**Note on format:** none# Reshaping a nanobody against a strand-and-loop site on a cyanobacterial DUF4384 protein

The most distinctive feature of this site is a leucine carried on a target loop, where several parts of the binder converge on it. The target is a DUF4384 domain-containing protein from Cyanophyceae, and the binder is a nanobody. The structures and the binding outcomes are all computed, the latter estimated from predicted interfaces, and nothing here has been measured.

Target sequence: MKINILKKSIIAFGISTIFLATPSHAQSAILTVNASEARGLNSKAIEIKVWTGRATAVDFSGVNERITQIFLADPTHFTYATDTSLDSGQATTVFLRKIQPLKFPNLTTTNITNLFVKTKTTDGKAHLYTFNLLYSNSSPAYSGLSLSNQTPLPDGREPTLQVGTFRRATINDIERGLVSAIRKGYTPPSDPVVTKVREFIALARNTSDKSLVEIAQNIKVSLPLLTELGLLGIEDNFKKPIPKQPTRF

Starting binder sequence: QVQLAESGGGLVQAGGSLRLSCAASGRTFNPYAMGWFRQAPGKERDFVAGIYVEIGKTYYADSVKGRFTITRDNYKNTLYLQMDSLKPEDTAVYYCKGLFIPEENFEQLDVWGQGTLVTVSS

The predicted pose of the binder on its target:
Amino acid sequence: MKINILKKSIIAFGISTIFLATPSHAQSAILTVNASEARGLNSKAIEIKVWTGRATAVDFSGVNERITQIFLADPTHFTYATDTSLDSGQATTVFLRKIQPLKFPNLTTTNITNLFVKTKTTDGKAHLYTFNLLYSNSSPAYSGLSLSNQTPLPDGREPTLQVGTFRRATINDIERGLVSAIRKGYTPPSDPVVTKVREFIALARNTSDKSLVEIAQNIKVSLPLLTELGLLGIEDNFKKPIPKQPTRF
Amino acid sequence: QVQLAESGGGLVQAGGSLRLSCAASGRTFNPYAMGWFRQAPGKERDFVAGIYVEIGKTYYADSVKGRFTITRDNYKNTLYLQMDSLKPEDTAVYYCKGLFIPEENFEQLDVWGQGTLVTVSS
């Protein structure tokens, strides 16, 4: 069990850079943003940048919410459209664009304003999202934001748990591991630990401000157990049979 | 294409009044905003007055507040500028501008009229 030592040896040594392979997610990326943060629950305003000649998307489909109302505080410098009519009850995305105001340049220097978006969840709860819109002359950094109930990782990757020196398990891997453990008879379905792991999975999918480690500690689920379930889920996924469905593409 | 045509310019004595009209023709949809600009000889084009249709709000340059009134006839798709208490400093070519944001591509389209001359004699 000496996994941590190997990390140091490989990275330190003389590796020429195939440097140009670094990620450039910024120009075309949709950034993942925490939904509770965007509702102001953590007192940090979410900033949305808008660039001339481009639209910036704000997408609520990741939280399964429908847009019911939009209020744009400064319609003289910004405008919006939605993916479908708000009256349809089906809108999930608002597109933002910088406009040149009627006034000559320099009549106003305001490059920031508020955007308020009201939504409805599938169970009928109303949410209010608040954003600061900022006009930027810099190179475009992204094309939009997607709301999520999970704490975003750098570059919008889903949260993972380290389960080996070079392996990380997703929430889906841990869930698959639990199902596999029950199916293989490693854990009875009635075991209290099954309930705890299911609680962990539910919180991890719906908690926006905590890491997987923090969630496990808060509800007292064993990290070694989650690690083993994650590994089992990864291995079970590699053995997944090819679907037998007819090719009626 | 949307086209804008101004009318109502002319010669008027100081203290007098004029009403400018700006008619839109061609592809017809509600503008996002419309406005009046003016250009005096040897100067850059300056903002005079504007209306943002969605919020129903009007804006005026400080130099014309209380003297000029912008209105719009939605049925005729025509913008008006009522100019009262005119001063020699108001002498300029007056241009109509429309801001249009077509639903199909969500891109700002700016349209200018050809201008109408207003001369205010002392």

Residues are counted sequentially along each chain, not by an antibody scheme. The leucine is target Leu102. In the starting model, binder Ala33, Phe37, Lys97 and Leu99 lie against it, and the side chain of binder Tyr52 hydrogen-bonds to its backbone. Around it, CDR1 and CDR2 of the binder meet the target loop at Pro75 and Thr76, while CDR3 lays Phe106 along the target strands that hold Tyr80, Ala81 and Phe95. Each step below edits the best design so far, called the parent sequence.

(1) The first step edits Tyr32 to Trp in CDR1. In the starting design, the Tyr32 side chain hydrogen-bonds to the backbone of target Pro75 and Phe78, and its ring rests on Pro75, Thr79 and Ile99. The variant scores level with the parent sequence, which is kept. Trp32 retains the bond to the Pro75 backbone and packs against Leu72, Pro75, Thr79 and Tyr80, while binder Glu54 gains a contact and a hydrogen bond with target Tyr80. Probably the larger aromatic surface offsets the lost bond to Phe78.

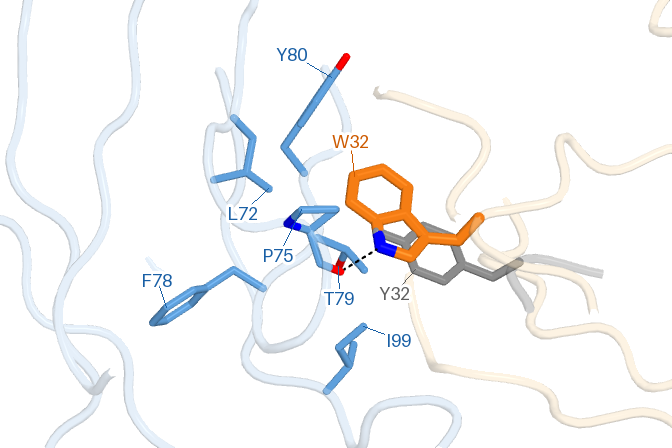
Binder Tyr32 (gray) and its replacement Trp (orange), with target Leu72, Pro75, Phe78, Thr79, Tyr80 and Ile99 in blue. Throughout, dashed lines are the polar contacts of just the one model drawn; only those that persist from model to model count as bonds in the text.

(2) Next comes Tyr59 to Asn in CDR2. Tyr59 makes only marginal contact with target Thr76. Even so, the edit ranks far worse than the parent sequence, which stays in place. The model gives no reliable placement for Asn59, so no new contacts can be read. The loss of a large aromatic side chain is a plausible cause, though the slight original contact does not by itself account for so large a drop.

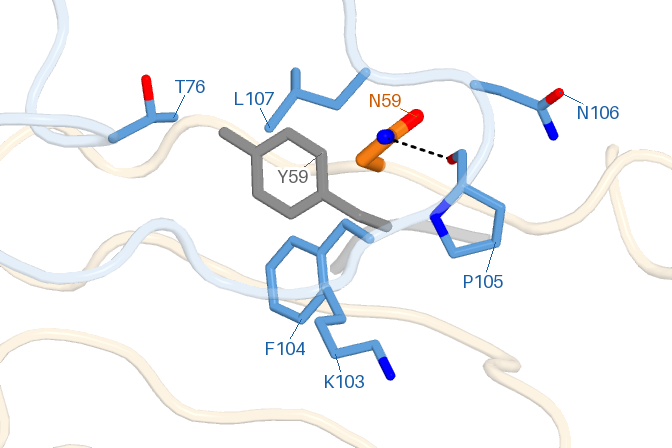
Tyr59 to Asn in the binder, shown with target Thr76, Lys103, Phe104, Pro105, Asn106 and Leu107.

(3) This step edits Gln108 to Tyr in CDR3. The Gln108 side chain hydrogen-bonds to the backbone of target Gln100 and lies against Ile99 and Gln100. With Tyr here, the design is expected to be a much weaker binder, and the parent sequence is unchanged. The predicted complex is too uncertain to assign contacts to Tyr108. A bulkier ring in place of a compact amide may not suit this spot.

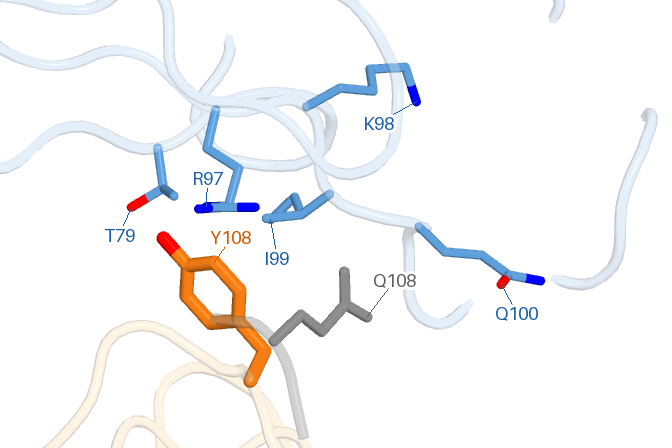
Gln108 to Tyr in the binder, with the variant laid onto the earlier design's pose beside target Thr79, Arg97, Lys98, Ile99 and Gln100.

(4) Position 59 is edited again, now Tyr59 to Arg. The parent residue is the same CDR2 tyrosine, with its faint contact to target Thr76. Predicted affinity decreases sharply, and the edit is not carried forward. Arg59 has no dependable modelled position. Like asparagine, arginine is polar and lacks the aromatic ring, which may be what this position needs.

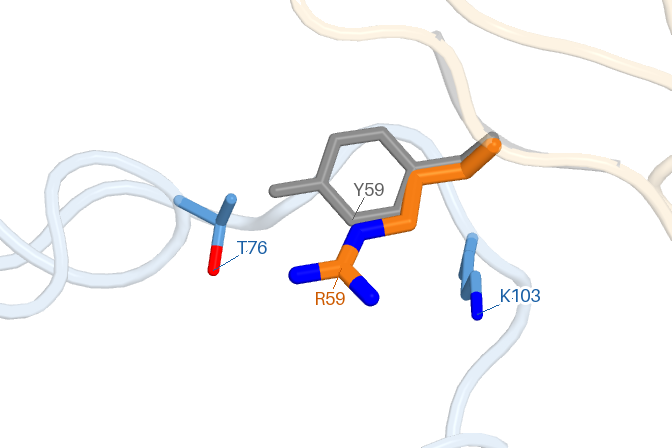
Tyr59 to Arg in the binder, with the variant laid onto the earlier design's pose beside target Thr76 and Lys103.

(5) Here the edit is Met34 to Trp, at the end of CDR1. Met34 only grazes target Leu102. The variant ranks better and becomes the parent sequence. Trp34 touches Leu102 just as lightly, and elsewhere binder Glu54 comes to rest on target Pro75. The direct contacts do not explain the gain; a larger aromatic side chain may help by supporting the loops around it.

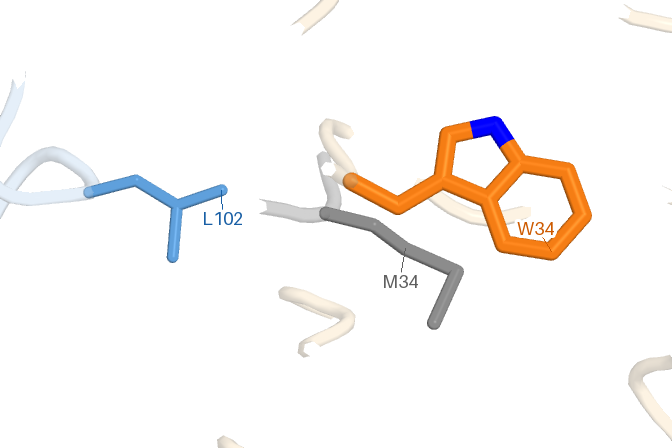
Met34 to Trp in the binder, shown with target Leu102.

(6) Tyr32 to Ser returns to CDR1. In the parent sequence, Tyr32 still hydrogen-bonds to the backbone of target Pro75 and Phe78 and packs against Pro75, Thr79 and Ile99. The serine variant scores below the parent sequence and is set aside. Ser32 keeps no lasting contact with the target, probably because its side chain is too small to replace the ring.

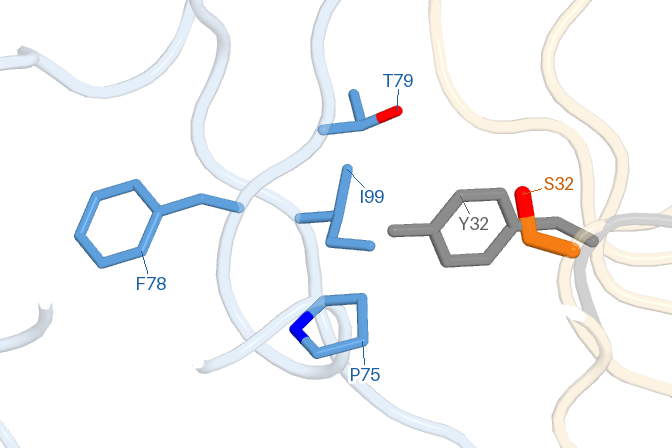
Tyr32 to Ser in the binder, shown with target Pro75, Phe78, Thr79 and Ile99.

(7) This step edits Gly50 to Arg at the start of CDR2. Gly50 sits close to target Phe104 but makes little contact with it. The edit is expected to reduce affinity by a wide margin, so the parent sequence stands. No trustworthy placement emerges for Arg50. A long, charged side chain where there was none is likely hard to accommodate.

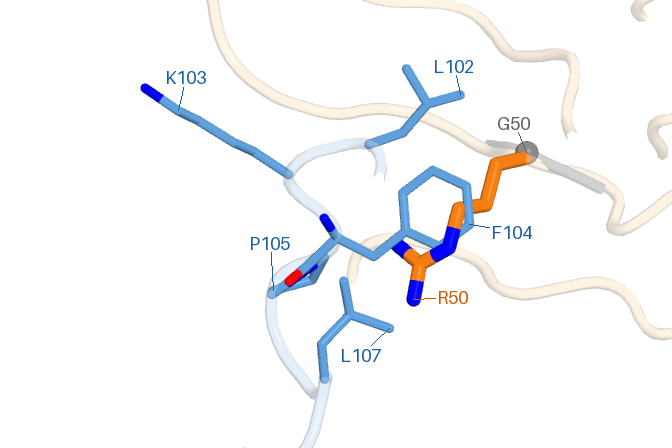
Gly50 to Arg in the binder, with the variant laid onto the earlier design's pose beside target Leu102, Lys103, Phe104, Pro105 and Leu107.

(8) Tyr32 to His tests another ring in CDR1, replacing the tyrosine that bonds to the backbone of target Pro75 and Phe78 and rests on Pro75, Thr79 and Ile99. Predicted affinity is essentially unchanged, and the parent sequence is retained. His32 keeps the hydrogen bond to the Pro75 backbone and the packing on Pro75 and Ile99. A smaller aromatic ring that can still hydrogen-bond seems to be enough.

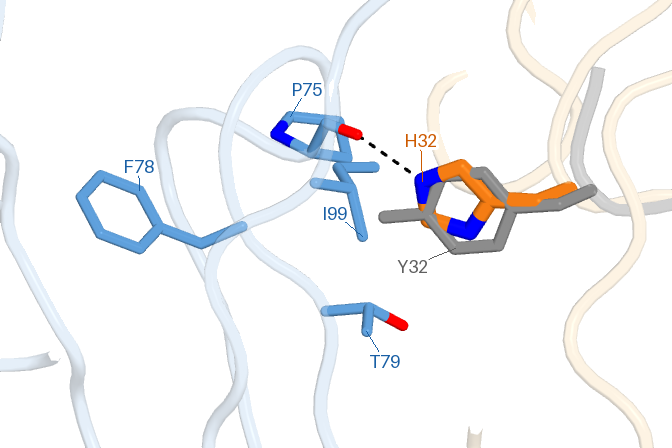
Tyr32 to His in the binder, shown with target Pro75, Phe78, Thr79 and Ile99.

(9) Two edits come together: Tyr59 to Arg in CDR2 and Phe106 to Ile in CDR3. In the parent sequence, Tyr59 packs on target Phe104. Phe106 covers Thr79, Tyr80, Ala81, Phe95, Leu96 and Arg97, and its backbone hydrogen-bonds to Arg97. The pair ranks far worse and is dropped. Neither new residue can be placed with confidence. Since Tyr59 to Arg alone also ranked far worse, it may account for much of the loss, and the effect of Ile106 remains unknown.

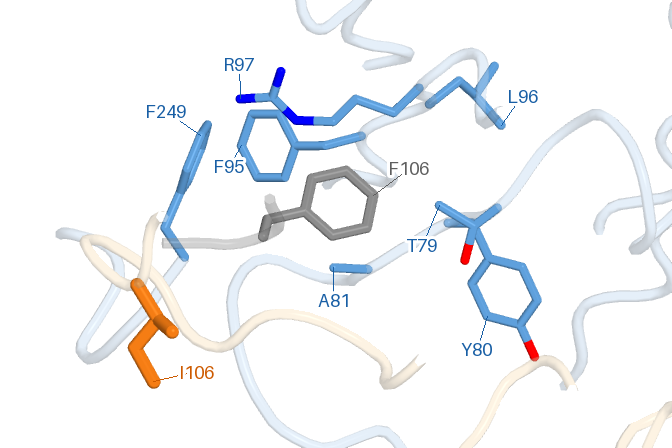
Phe106 to Ile in the binder, with the variant laid onto the earlier design's pose beside target Thr79, Tyr80, Ala81, Phe95, Leu96, Arg97 and Phe249.

(10) Asn30 to Arg and Tyr32 to Trp are made together in CDR1. Asn30 has no steady contact with the target, while Tyr32 has its familiar bonds to the backbone of Pro75 and Phe78 and its packing on Pro75, Thr79 and Ile99. The double variant is expected to be a stronger binder and becomes the parent sequence. The Arg30 side chain hydrogen-bonds to the backbone of target Tyr80. Trp32 packs on Leu72, Pro75, Thr79, Tyr80 and Ile99 and bonds to the Pro75 backbone; binder Tyr52 also gains Pro75, and Glu54 gains Tyr80. Added polar reach and aromatic surface may both contribute, but this step cannot divide the credit.

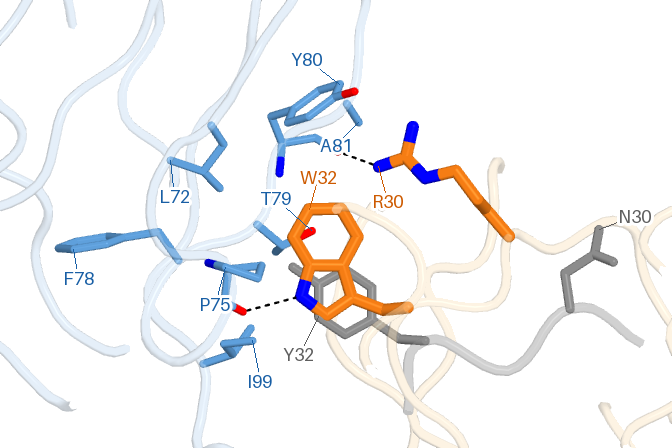
Asn30 to Arg and Tyr32 to Trp in the binder, shown with target Leu72, Pro75, Phe78, Thr79, Tyr80, Ala81 and Ile99.

(11) Trp34 to Met restores the starting residue in the new background. Trp34 lightly touches target Leu102 and Phe104. The variant ranks worse, so the parent sequence keeps its tryptophan. Met34 makes the same slight contacts, which therefore do not explain the difference; the loss of aromatic bulk is the likeliest reason.

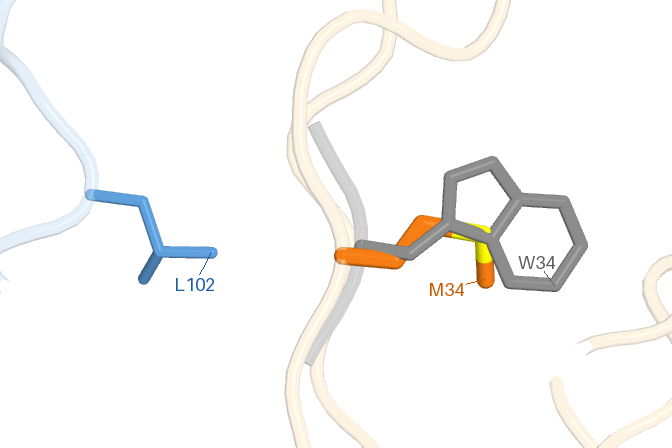
Trp34 to Met in the binder, shown with target Leu102.

(12) Ile55 to Thr in CDR2 is paired with Phe106 to Leu in CDR3. Ile55 rests on target Pro75; Phe106 here packs on Ala81, with its backbone hydrogen-bonded to Arg97. The pair scores about even with the parent sequence, which is not replaced. Thr55 still meets Pro75, and Leu106 reaches Ala81, Phe95 and Arg97 while keeping the backbone bond. Leucine is probably hydrophobic enough to stand in for phenylalanine, although an effect of one edit could be masking the other.

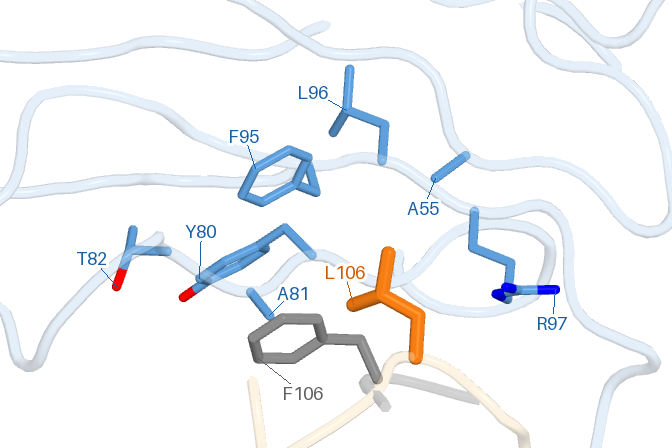
Phe106 to Leu in the binder, shown with target Ala55, Tyr80, Ala81, Thr82, Phe95, Leu96 and Arg97.

(13) Trp34 to Leu is combined with Ile55 to Val. Trp34 grazes target Leu102 and Phe104, and Ile55 lies against Pro75. Together the edits are expected to reduce affinity, and neither is kept. Both new side chains hold the old contacts, but binder Tyr52 loses its packing on target Leu102 and Leu107. The smaller, non-aromatic residue at 34 may be responsible, though the pairing leaves this open.

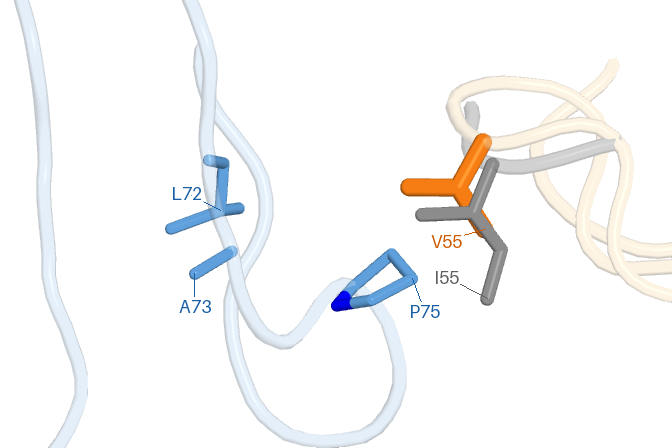
Ile55 to Val in the binder, shown with target Leu72, Ala73 and Pro75.

(14) Arg30 to Ile isolates one position of CDR1. The Arg30 side chain hydrogen-bonds to the backbone of target Tyr80. The isoleucine variant is predicted to be a weaker binder, and the parent sequence keeps its arginine. Ile30 has no steady target contact. An aliphatic side chain cannot make that hydrogen bond, which fits the decline.

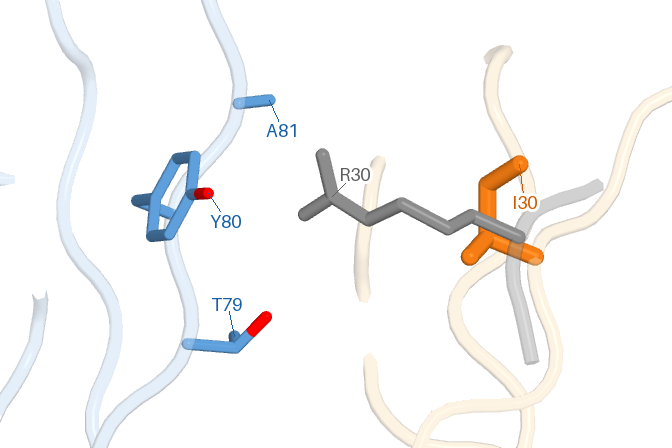
Arg30 to Ile in the binder, shown with target Thr79, Tyr80 and Ala81.

(15) Pro31 to Ala edits the residue between Arg30 and Trp32. Pro31 has no steady contact with the target. The variant scores above the parent sequence and replaces it. Ala31 makes no steady contact either, so the interface does not explain the gain; alanine lets the backbone flex more than proline does, which may help the loop settle.

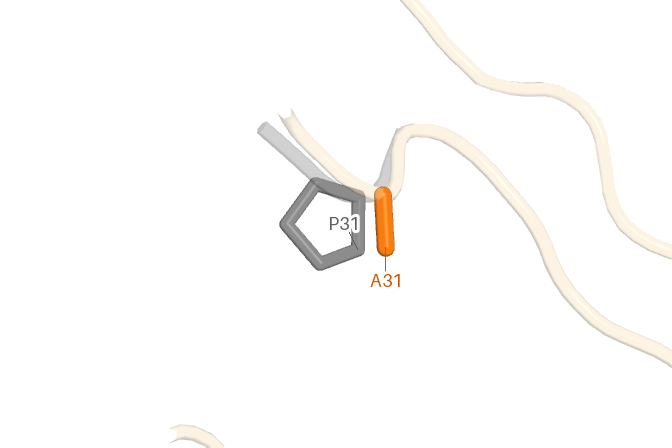
Pro31 to Ala in the binder, where no target residue is close enough to be drawn.

The best design overall is therefore the one from step 15, carrying Arg30, Ala31, Trp32 and Trp34. It ranks far better than the starting design, and its interface is modelled with confidence.

Final binder sequence: QVQLAESGGGLVQAGGSLRLSCAASGRTFRAWAWGWFRQAPGKERDFVAGIYVEIGKTYYADSVKGRFTITRDNYKNTLYLQMDSLKPEDTAVYYCKGLFIPEENFEQLDVWGQGTLVTVSS

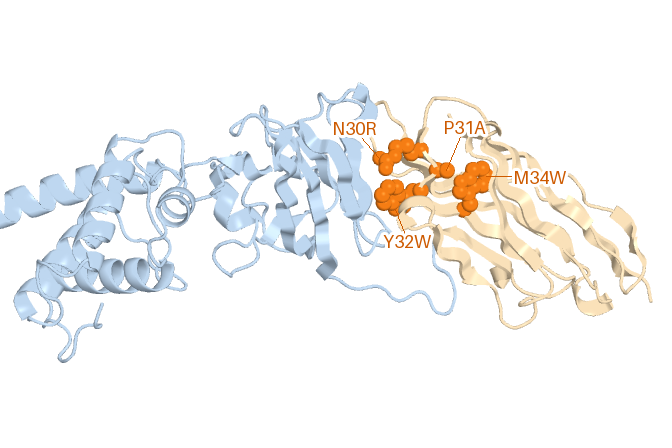
The whole final complex, with the target in pale blue, the binder in pale orange, and the side chains that differ from the start as orange spheres.

What this target wants from a binder, as far as the predictions show, is a hydrophobic surface with a few well-placed polar groups. Around target Pro75, Thr79 and Ile99, they favor an aromatic residue at binder position 32: Tyr, His and Trp are all tolerated, whereas Ser is not. At position 30, they favor a side chain able to hydrogen-bond to the backbone of target Tyr80, as Arg does and Ile cannot. Position 34 favors Trp over Met, although its faint contacts do not say why, and Leu looks poor only in a paired test. Alanine is preferred to proline at 31, again without a contact to explain it.

Near target Phe104 and Leu107, the predictions favor keeping Tyr59 and avoiding Asn or Arg there, and leaving Gly50 without a bulky, charged side chain. Gln108 is best kept for its bond to the backbone of target Gln100; Tyr fares badly in its place. At 106, a hydrophobic residue suits the strands around target Ala81 and Phe95. Phe and probably Leu serve, while Ile is unresolved because it was tried only alongside a damaging edit. Position 55 seems to accept Thr beside Pro75, but its variants were never tested alone.